# Fitting a minibinder to dephospho-CoA kinase

The starting design was a helical minibinder of 70 residues, and modelling could not say with any confidence where it sat on its target, dephospho-CoA kinase from Cytophagales. Every structure and outcome here came from computation, not from measurement.

The target was: MELLNEIAHISGKSGLFRVLKPTRTGVIVETLDALKQKSVVSGQTRISVLKDISLYLDDHQDSTLPLGDLFQLIHSVCQGSLNIEPKKASDAELFGLLASIVPNYDSDRVYASDIKKILSWYLILVTNTPDMFQTAPAAEEPKAEKVVKAPKAAKEVKEATEEKAAKAPKKAKATK

The binder began as: QSFNRRYEAIQSDPELQKMFNEMVDRVLEWEKNGGYNEKELREMYEKFKKYAEKKGQPEVAELFYDLFLQ

Folding the sequences together gives this model.
Amino acid sequence: MELLNEIAHISGKSGLFRVLKPTRTGVIVETLDALKQKSVVSGQTRISVLKDISLYLDDHQDSTLPLGDLFQLIHSVCQGSLNIEPKKASDAELFGLLASIVPNYDSDRVYASDIKKILSWYLILVTNTPDMFQTAPAAEEPKAEKVVKAPKAAKEVKEATEEKAAKAPKKAKATK
Amino acid sequence: QSFNRRYEAIQSDPELQKMFNEMVDRVLEWEKNGGYNEKELREMYEKFKKYAEKKGQPEVAELFYDLFLQ
Repeated sequence: MELLNEIAHISGKSGLFRVLKPTRTGVIVETLDALKQKSVVSGQTRISVLKDISLYLDDHQDSTLPLGDLFQLIHSVCQGSLNIEPKKASDAELFGLLASIVPNYDSDRVYASDIKKILSWYLILVTNTPDMFQTAPAAEEPKAEKVVKAPKAAKEVKEATEEKAAKAPKKAKATK
Repeated sequence: QSFNRRYEAIQSDPELQKMFNEMVDRVLEWEKNGGYNEKELREMYEKFKKYAEKKGQPEVAELFYDLFLQ
């Protein structure tokens, strides 16, 4: 995950940042959002580059799963849409979701707060760096798949459901 | 800390933020493409400094100088 070399979490700040330029007196960063605001953090501020972060695994070798690989696994399961809000989800929902994606994660070292953070970062990355989730050149084929799935299936399901519901009650009332 | 306070002044003024963004973008462009132009950077700095002084925040210009011209 080359993009995660330059994306970081900054201690005391919410969200993610792109690291633009280390300097002698500080680090120039940019918010990873629509505003793309450039700022400077002091050299004393803790900056955690996402490439260097990993999830603990519960295996005999005390292994870890790099965060970039974890985001790819989350995307393969969730497709950019979480069924829960990370900041409002219960601990059970957070642990259940992570276990469904990484069944062998280390439940003794991974806390609910870590999972909230990881899921929140995933949503930021899906919105602002979608290219990291696509490896196909030019990404030219997503249009055909979207058109086939989204608009036609939704309309046909709605019309069929409404017709059955509207017509069924008339016959039920005829039974006395 | 004095460093963070000066930077907060840039964030509180949309024009300072815009000028800062432009100068950073120009420096990054030069690092990527080669062709560093110190004369252009110093001209951008002088505009930034003049605006910051007009707003009563001359210390903000020192931050830019320390980041890019030292």

Each variant was made from the best design up to that point, the current lead, and compared with it.

## Helix 2 and the ends of the binder

The first variant carried Leu16Met and Val24Ile, both in the binder's helix 2. With the starting design unplaced, neither old residue had contacts we could name. Against the start, the pair likely won on binding by a wide margin, and this became the current lead. The binder now had a defined position, with Ile24 against the target's Lys38 and Met16 making no consistent contact. Isoleucine's extra carbon may have filled a gap, though methionine could have helped from within the fold.

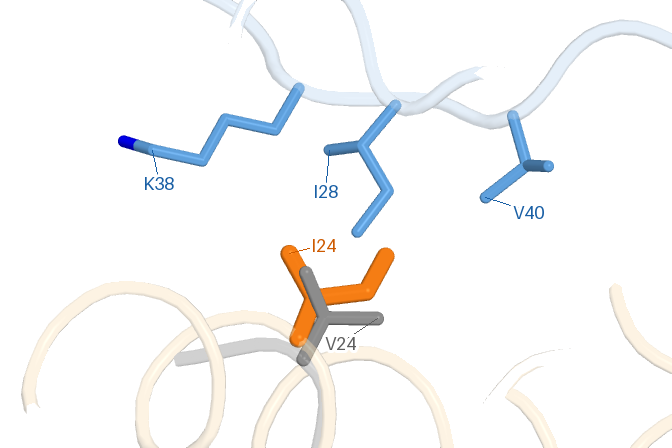
Val24Ile, with the old side chain in gray, the new one in orange, and target Ile28, Lys38 and Val40 in blue. Each close-up shows one of several predicted models, with close polar atoms joined by dashes; the text goes by what most predictions agree on, which may be fewer bonds.

Next came Phe3Ile in helix 1 and Gln70Asn at the binder's tail. Phe3 had rested on target Val41 and Ser42, and Gln70 on target Arg24. With these mutations, the predicted hold on the target loosened sharply. The binder could no longer be placed reliably. Perhaps isoleucine could not cover the surface that a flat ring had, but the shorter residue at the tail was also a suspect.

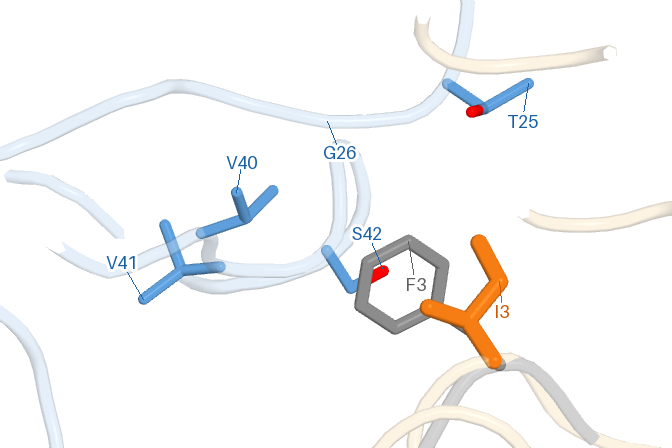
Phe3Ile beside target Thr25, Val40, Val41 and Ser42.

Ile24Val then undid an earlier mutation, at the residue touching target Lys38, while Asn37Asp changed a binder loop residue with no regular partner. Together they were predicted to make the design bind far worse, and no dependable arrangement emerged. Lost packing at position 24 was one explanation, and the new negative charge another.

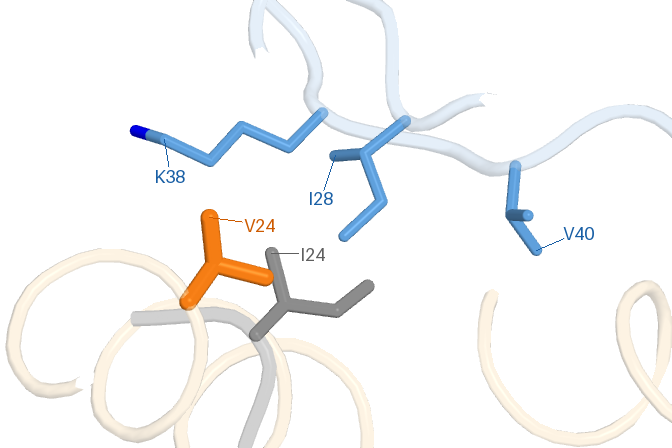
Ile24Val near target Ile28, Lys38 and Val40.

Ile24Val came up again, trimming the same contact with target Lys38, now alongside Gln57Ala at a loop position off the interface. Against the current lead, this pair likely lost heavily on binding. Once more the binder's position was uncertain. Every design with valine at 24 had now behaved this way, with or without Met16, which suggested that a single methyl group mattered here.

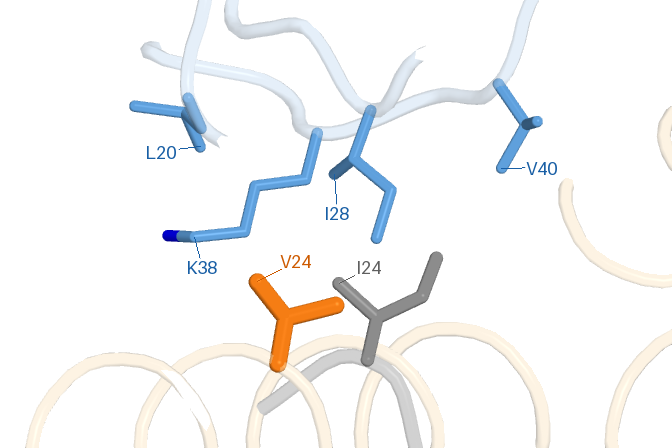
Ile24Val among target Leu20, Ile28, Lys38 and Val40.

## Along the target's strands and loop

Tyr7Leu in helix 1 was paired with Val27Ile in helix 2. Tyr7 had lain against target Val40 and hydrogen-bonded to its backbone, while the binder's Val27 had touched target Lys21. The modelled hold became much looser, leaving no trustworthy complex to inspect. Leucine's side chain cannot form a hydrogen bond, so a backbone group on the target strand may have lost its partner. Crowding by the larger isoleucine was also possible.

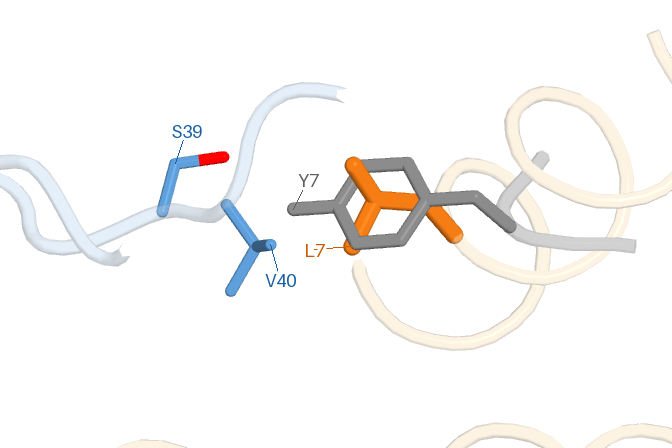
Tyr7Leu with target Ser39 and Val40.

The next variant combined Asn37Ser, in a loop clear of the target, with Asp66Tyr in helix 4, where the aspartate had met target Thr25. The prediction was that it bound worse. Ser37 stayed out of steady contact, and Tyr66 only grazed Thr25. A bulky ring seemed to suit this polar target loop less well than a short acid, although the serine's share was unknown.

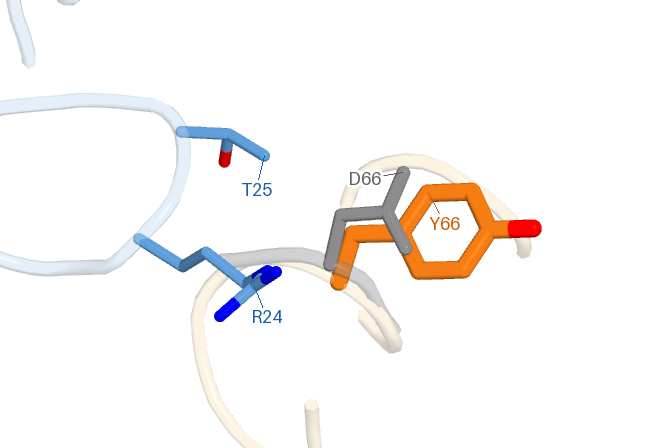
Asp66Tyr next to target Arg24 and Thr25.

Phe20Ser replaced a helix 2 ring that had leaned on target Val40, and Gln70Phe replaced the tail residue lying against target Arg24. This variant likely lost to the current lead on binding, and by a long way. It had no convincing position on the target. A small, polar serine is a poor cover for a valine, so lost hydrophobic burial was a plausible cause, with the new ring at the tail confounding the comparison.

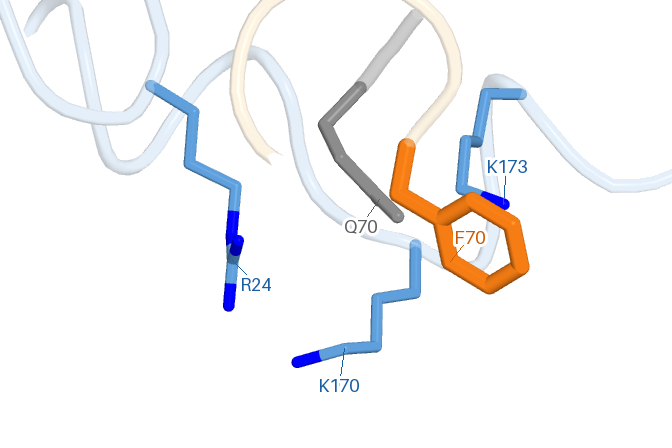
Gln70Phe with target Arg24, Lys170 and Lys173.

Further along helix 2 came Leu28Tyr and Glu31Asp. The binder's Leu28 had nestled among target Leu20, Ile28 and Lys38, and Glu31 had lain against target Lys21 in a salt bridge. With both mutations, the computed grip slackened greatly, and the placement became unreliable. Tyrosine may have been too large and polar for the leucine's niche, or shortening the acid may have disturbed the charge pair.

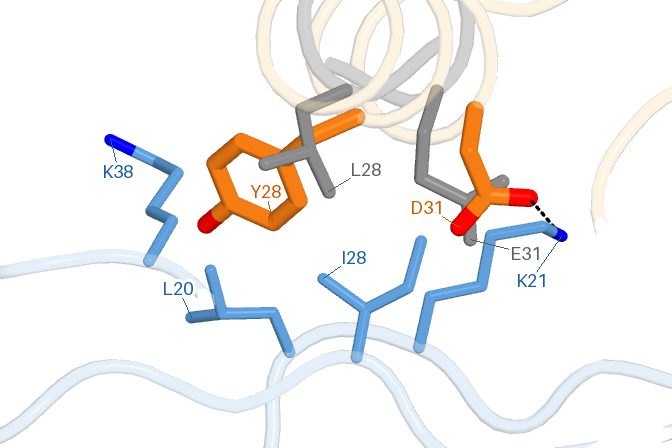
Leu28Tyr and Glu31Asp facing target Leu20, Lys21, Ile28 and Lys38.

Leu28Ser put a small residue into that same niche, accompanied by Gln70Phe at the contact with target Arg24. These mutations were expected to make the design bind much worse. Again the model could not settle on a complex. With both a larger and a smaller polar residue faring badly, position 28 appeared to need a fitted hydrophobic side chain, though neither had been tested alone.

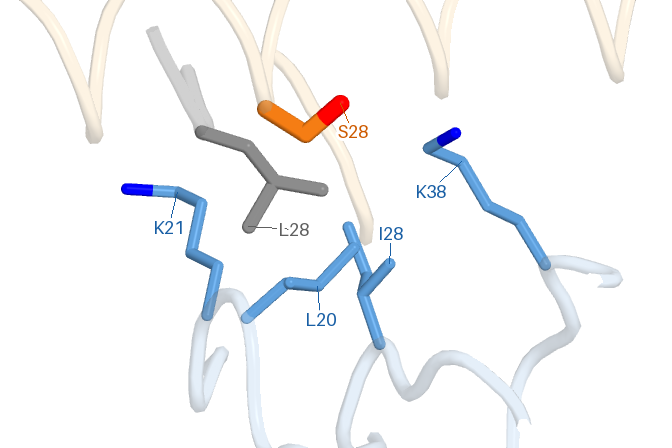
Leu28Ser amid target Leu20, Lys21, Ile28 and Lys38.

Tyr7Ser and Val27Glu revisited the binder's hydrogen bond to target Val40 and its packing against target Lys21. Against the current lead, they likely tied on binding, and they were not kept. Ser7 preserved the bond to the Val40 backbone, and Glu27 formed a salt bridge with Lys21. Elsewhere, binder Phe3 reached target Thr25 and Val40, and binder Gln11 met target Ser39. In exchange, Leu28 let go of target Leu20 and Lys38, and Gln70 of target Arg24. Serine shares with tyrosine the hydroxyl that leucine lacks, so hydrogen bonding may have mattered more than the ring at position 7.

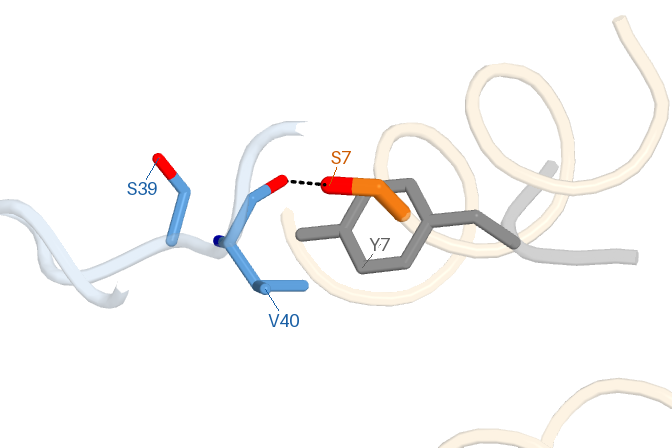
Tyr7Ser alongside target Ser39 and Val40.

## Helix 4, the tail and the neighbouring helices

Arg42Tyr changed a helix 3 residue with no lasting target contact, and Gln70Asn shortened the side chain resting on target Arg24. The predicted hold was essentially unchanged, so the current lead stayed. Tyr42 found no partner, Asn70 only brushed Arg24, and binder Asp66 gained a backbone hydrogen bond with target Thr25. Since Gln70Asn was tolerated here, Phe3Ile became the likelier cause of the earlier setback.

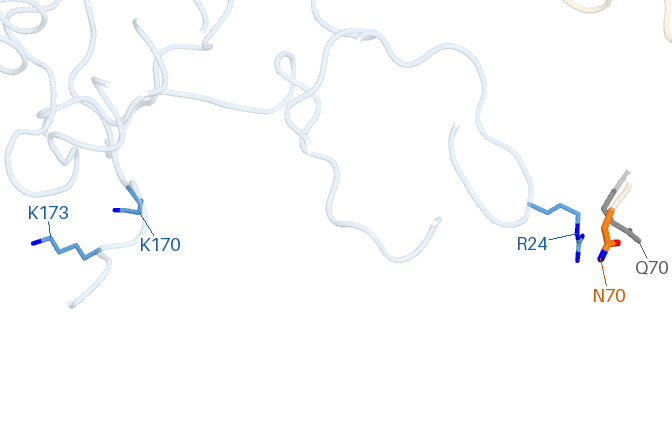
Gln70Asn with target Arg24, Lys170 and Lys173.

Then came Lys47Arg in helix 3, off the interface, and Leu67Phe in helix 4, where the leucine had touched target Thr25 and Val40. They were predicted to make the design bind better, and both were carried forward. Arg47 remained uninvolved, while Phe67 spread across target Thr23, Gly26, Val27, Ile28 and Val40. Binder Phe3 also picked up Val40, and Gln70 left target Arg24. Glycine has no side chain and can leave room for a ring, so the broader packing around Gly26 was a reasonable explanation, though the two mutations were not separated.

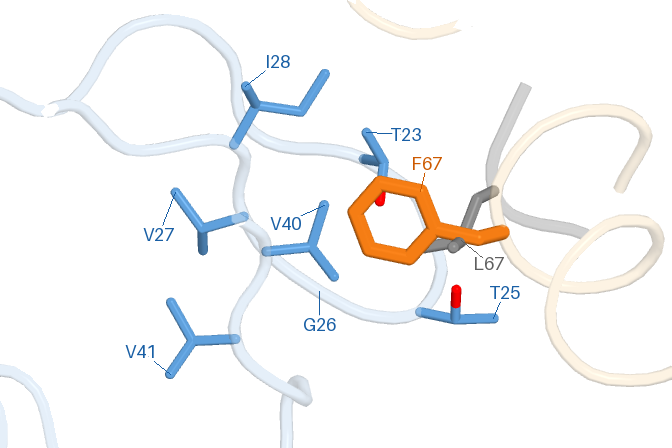
Leu67Phe with target Thr23, Thr25, Gly26, Val27, Ile28 and Val40.

Asn21Gln came alone, lengthening a helix 2 residue that had no stable contact. It likely tied with the current lead on binding and was set aside. Gln21 just reached target Lys38, apparently too lightly to matter.

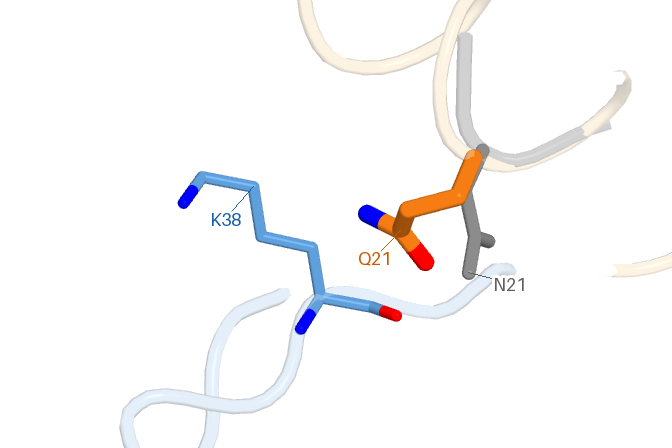
Asn21Gln near target Lys38.

Phe3Met and Leu28Ile each exchanged one hydrophobic binder residue for another. Phe3 had covered target Val40, Val41 and Ser42, and Leu28 had sat among target Leu20, Ile28 and Lys38. With this pair, the modelled hold loosened drastically, and the binder had no clear resting place. Being hydrophobic was apparently not enough. Methionine is flexible where phenylalanine is flat and rigid, and isoleucine branches closer to the backbone than leucine, so either could have spoiled the fit.

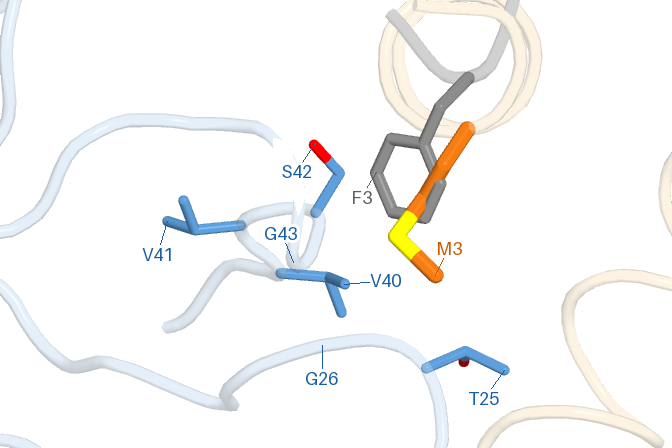
Phe3Met beside target Thr25, Gly26, Val40, Val41 and Ser42.

Leu69Tyr was a single mutation in the binder's tail, where leucine had made no persistent contact. By prediction, it made the design bind better, and it joined the current lead. Tyr69 formed a backbone hydrogen bond with target Arg24. Binder Asp66 gained both a backbone hydrogen bond and a salt bridge with that arginine, and Phe67 gained a backbone hydrogen bond with target Thr23. Here the credit belonged to one mutation, yet its ring showed no packing against the target. It may have worked indirectly, settling the end of the binder alongside the target loop.

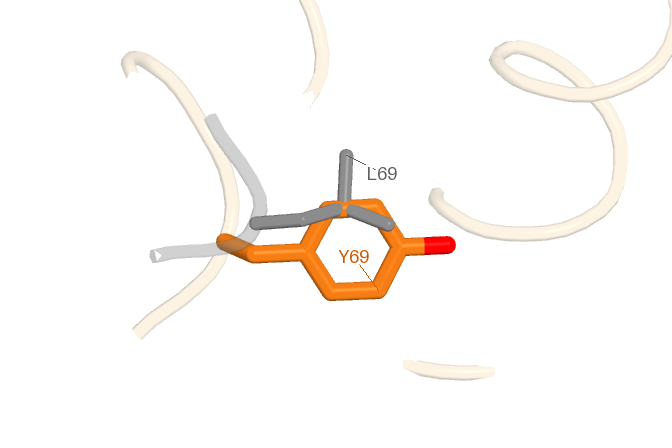
Leu69Tyr, with no target residue near enough to be drawn.

## Helix 2 and positions outside the contact surface

Phe20Ile and Asp25Leu both fell in helix 2, where Phe20 had pressed on target Val40 and Asp25 had skimmed target Lys38. Against the current lead, they likely lost badly on binding. No reliable complex remained. Isoleucine, like serine before it, may have failed to fill the ring's space, and removing an acid near a lysine could have added to the cost.

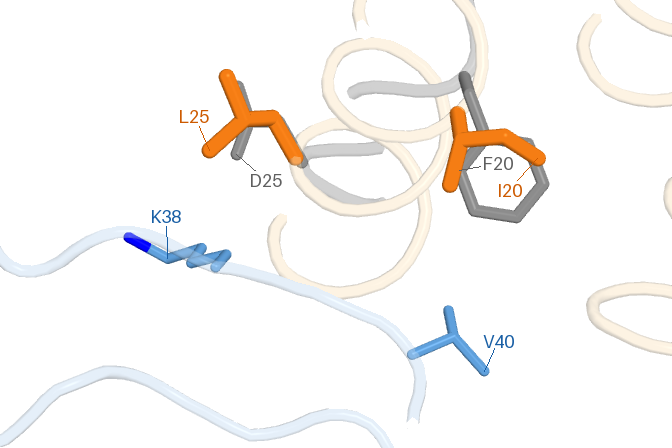
Phe20Ile and Asp25Leu with target Lys38 and Val40.

Glu31Asp shortened the binder's salt-bridge partner for target Lys21, this time together with Leu63Phe, at a helix 4 position without a steady contact. The predicted hold tightened, and both mutations were kept. Asp31 retained the salt bridge and also packed against Lys21, Phe63 stayed off the target, and binder Phe3 gained target Thr25. The shorter acid may have fitted more snugly, or Phe63 may have adjusted the helices from within. Either way, aspartate was acceptable here, pointing to Leu28Tyr as the likelier problem in the earlier pairing.

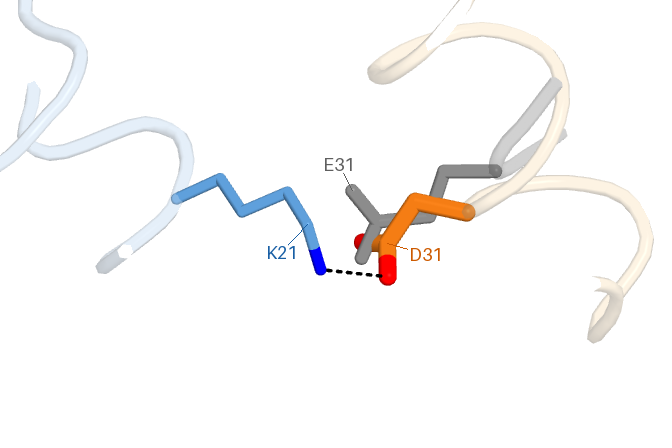
Glu31Asp next to target Lys21.

Glu43Ala and Lys50Ala removed two charged side chains from helix 3, neither of which had engaged the target. The design was computed to bind about the same, and the mutations were not adopted. The alanines made no steady contacts either, as one would expect of a helix outside the interface.

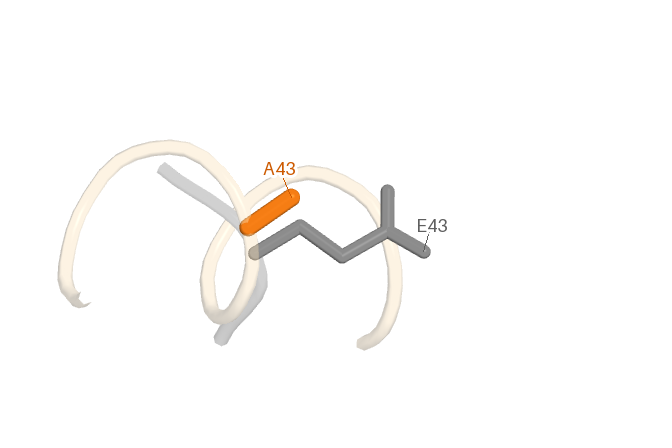
Glu43Ala, with no target residue within drawing range.

## The whole interface

The best design overall was the one that added Glu31Asp and Leu63Phe to Leu16Met, Val24Ile, Lys47Arg, Leu67Phe and Leu69Tyr. It was predicted to bind far better than the start, with a confidently modelled interface.

Its sequence was: QSFNRRYEAIQSDPEMQKMFNEMIDRVLEWDKNGGYNEKELREMYERFKKYAEKKGQPEVAEFFYDFFYQ

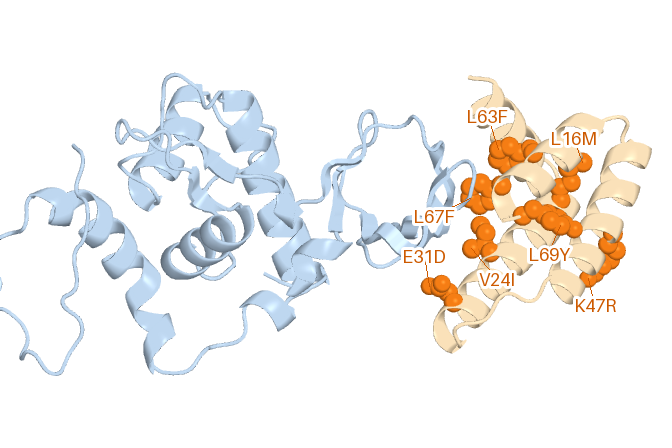
The final complex, with the target in pale blue, the binder in pale orange and the side chains that differ from the start as orange spheres.

So what did this target want from a binder? Over its strands, the predictions favored hydrophobic side chains of particular shapes. The binder's Phe3 covered target Thr25 and Val40 through Ser42, and Phe20 met target Val40. Ile24 ended up against target Ile28, with binder Leu28 fitted among target Leu20, Ile28 and Lys38. The ring of Phe67 reached from the target's loop at Thr23 across to Val40.

Around that patch, they favored matched polar groups: a hydroxyl at binder position 7 for the backbone of target Val40, an acid at 31 for target Lys21, and aspartate at 66 for target Arg24. Binder position 27 could meet Lys21 through valine's packing or, in one variant, glutamate's charge. Tyrosine at 69 brought backbone hydrogen bonds along the target loop.

The predictions argued against valine at 24, giving up the rings at 3 and 20, replacing leucine at 28, losing the hydrogen bond at 7, and a bulky ring at 66, although each warning rested on paired mutations. Even swaps between similar hydrophobic residues accompanied large predicted losses, so on this surface the shape of a side chain appeared to matter as much as its chemistry.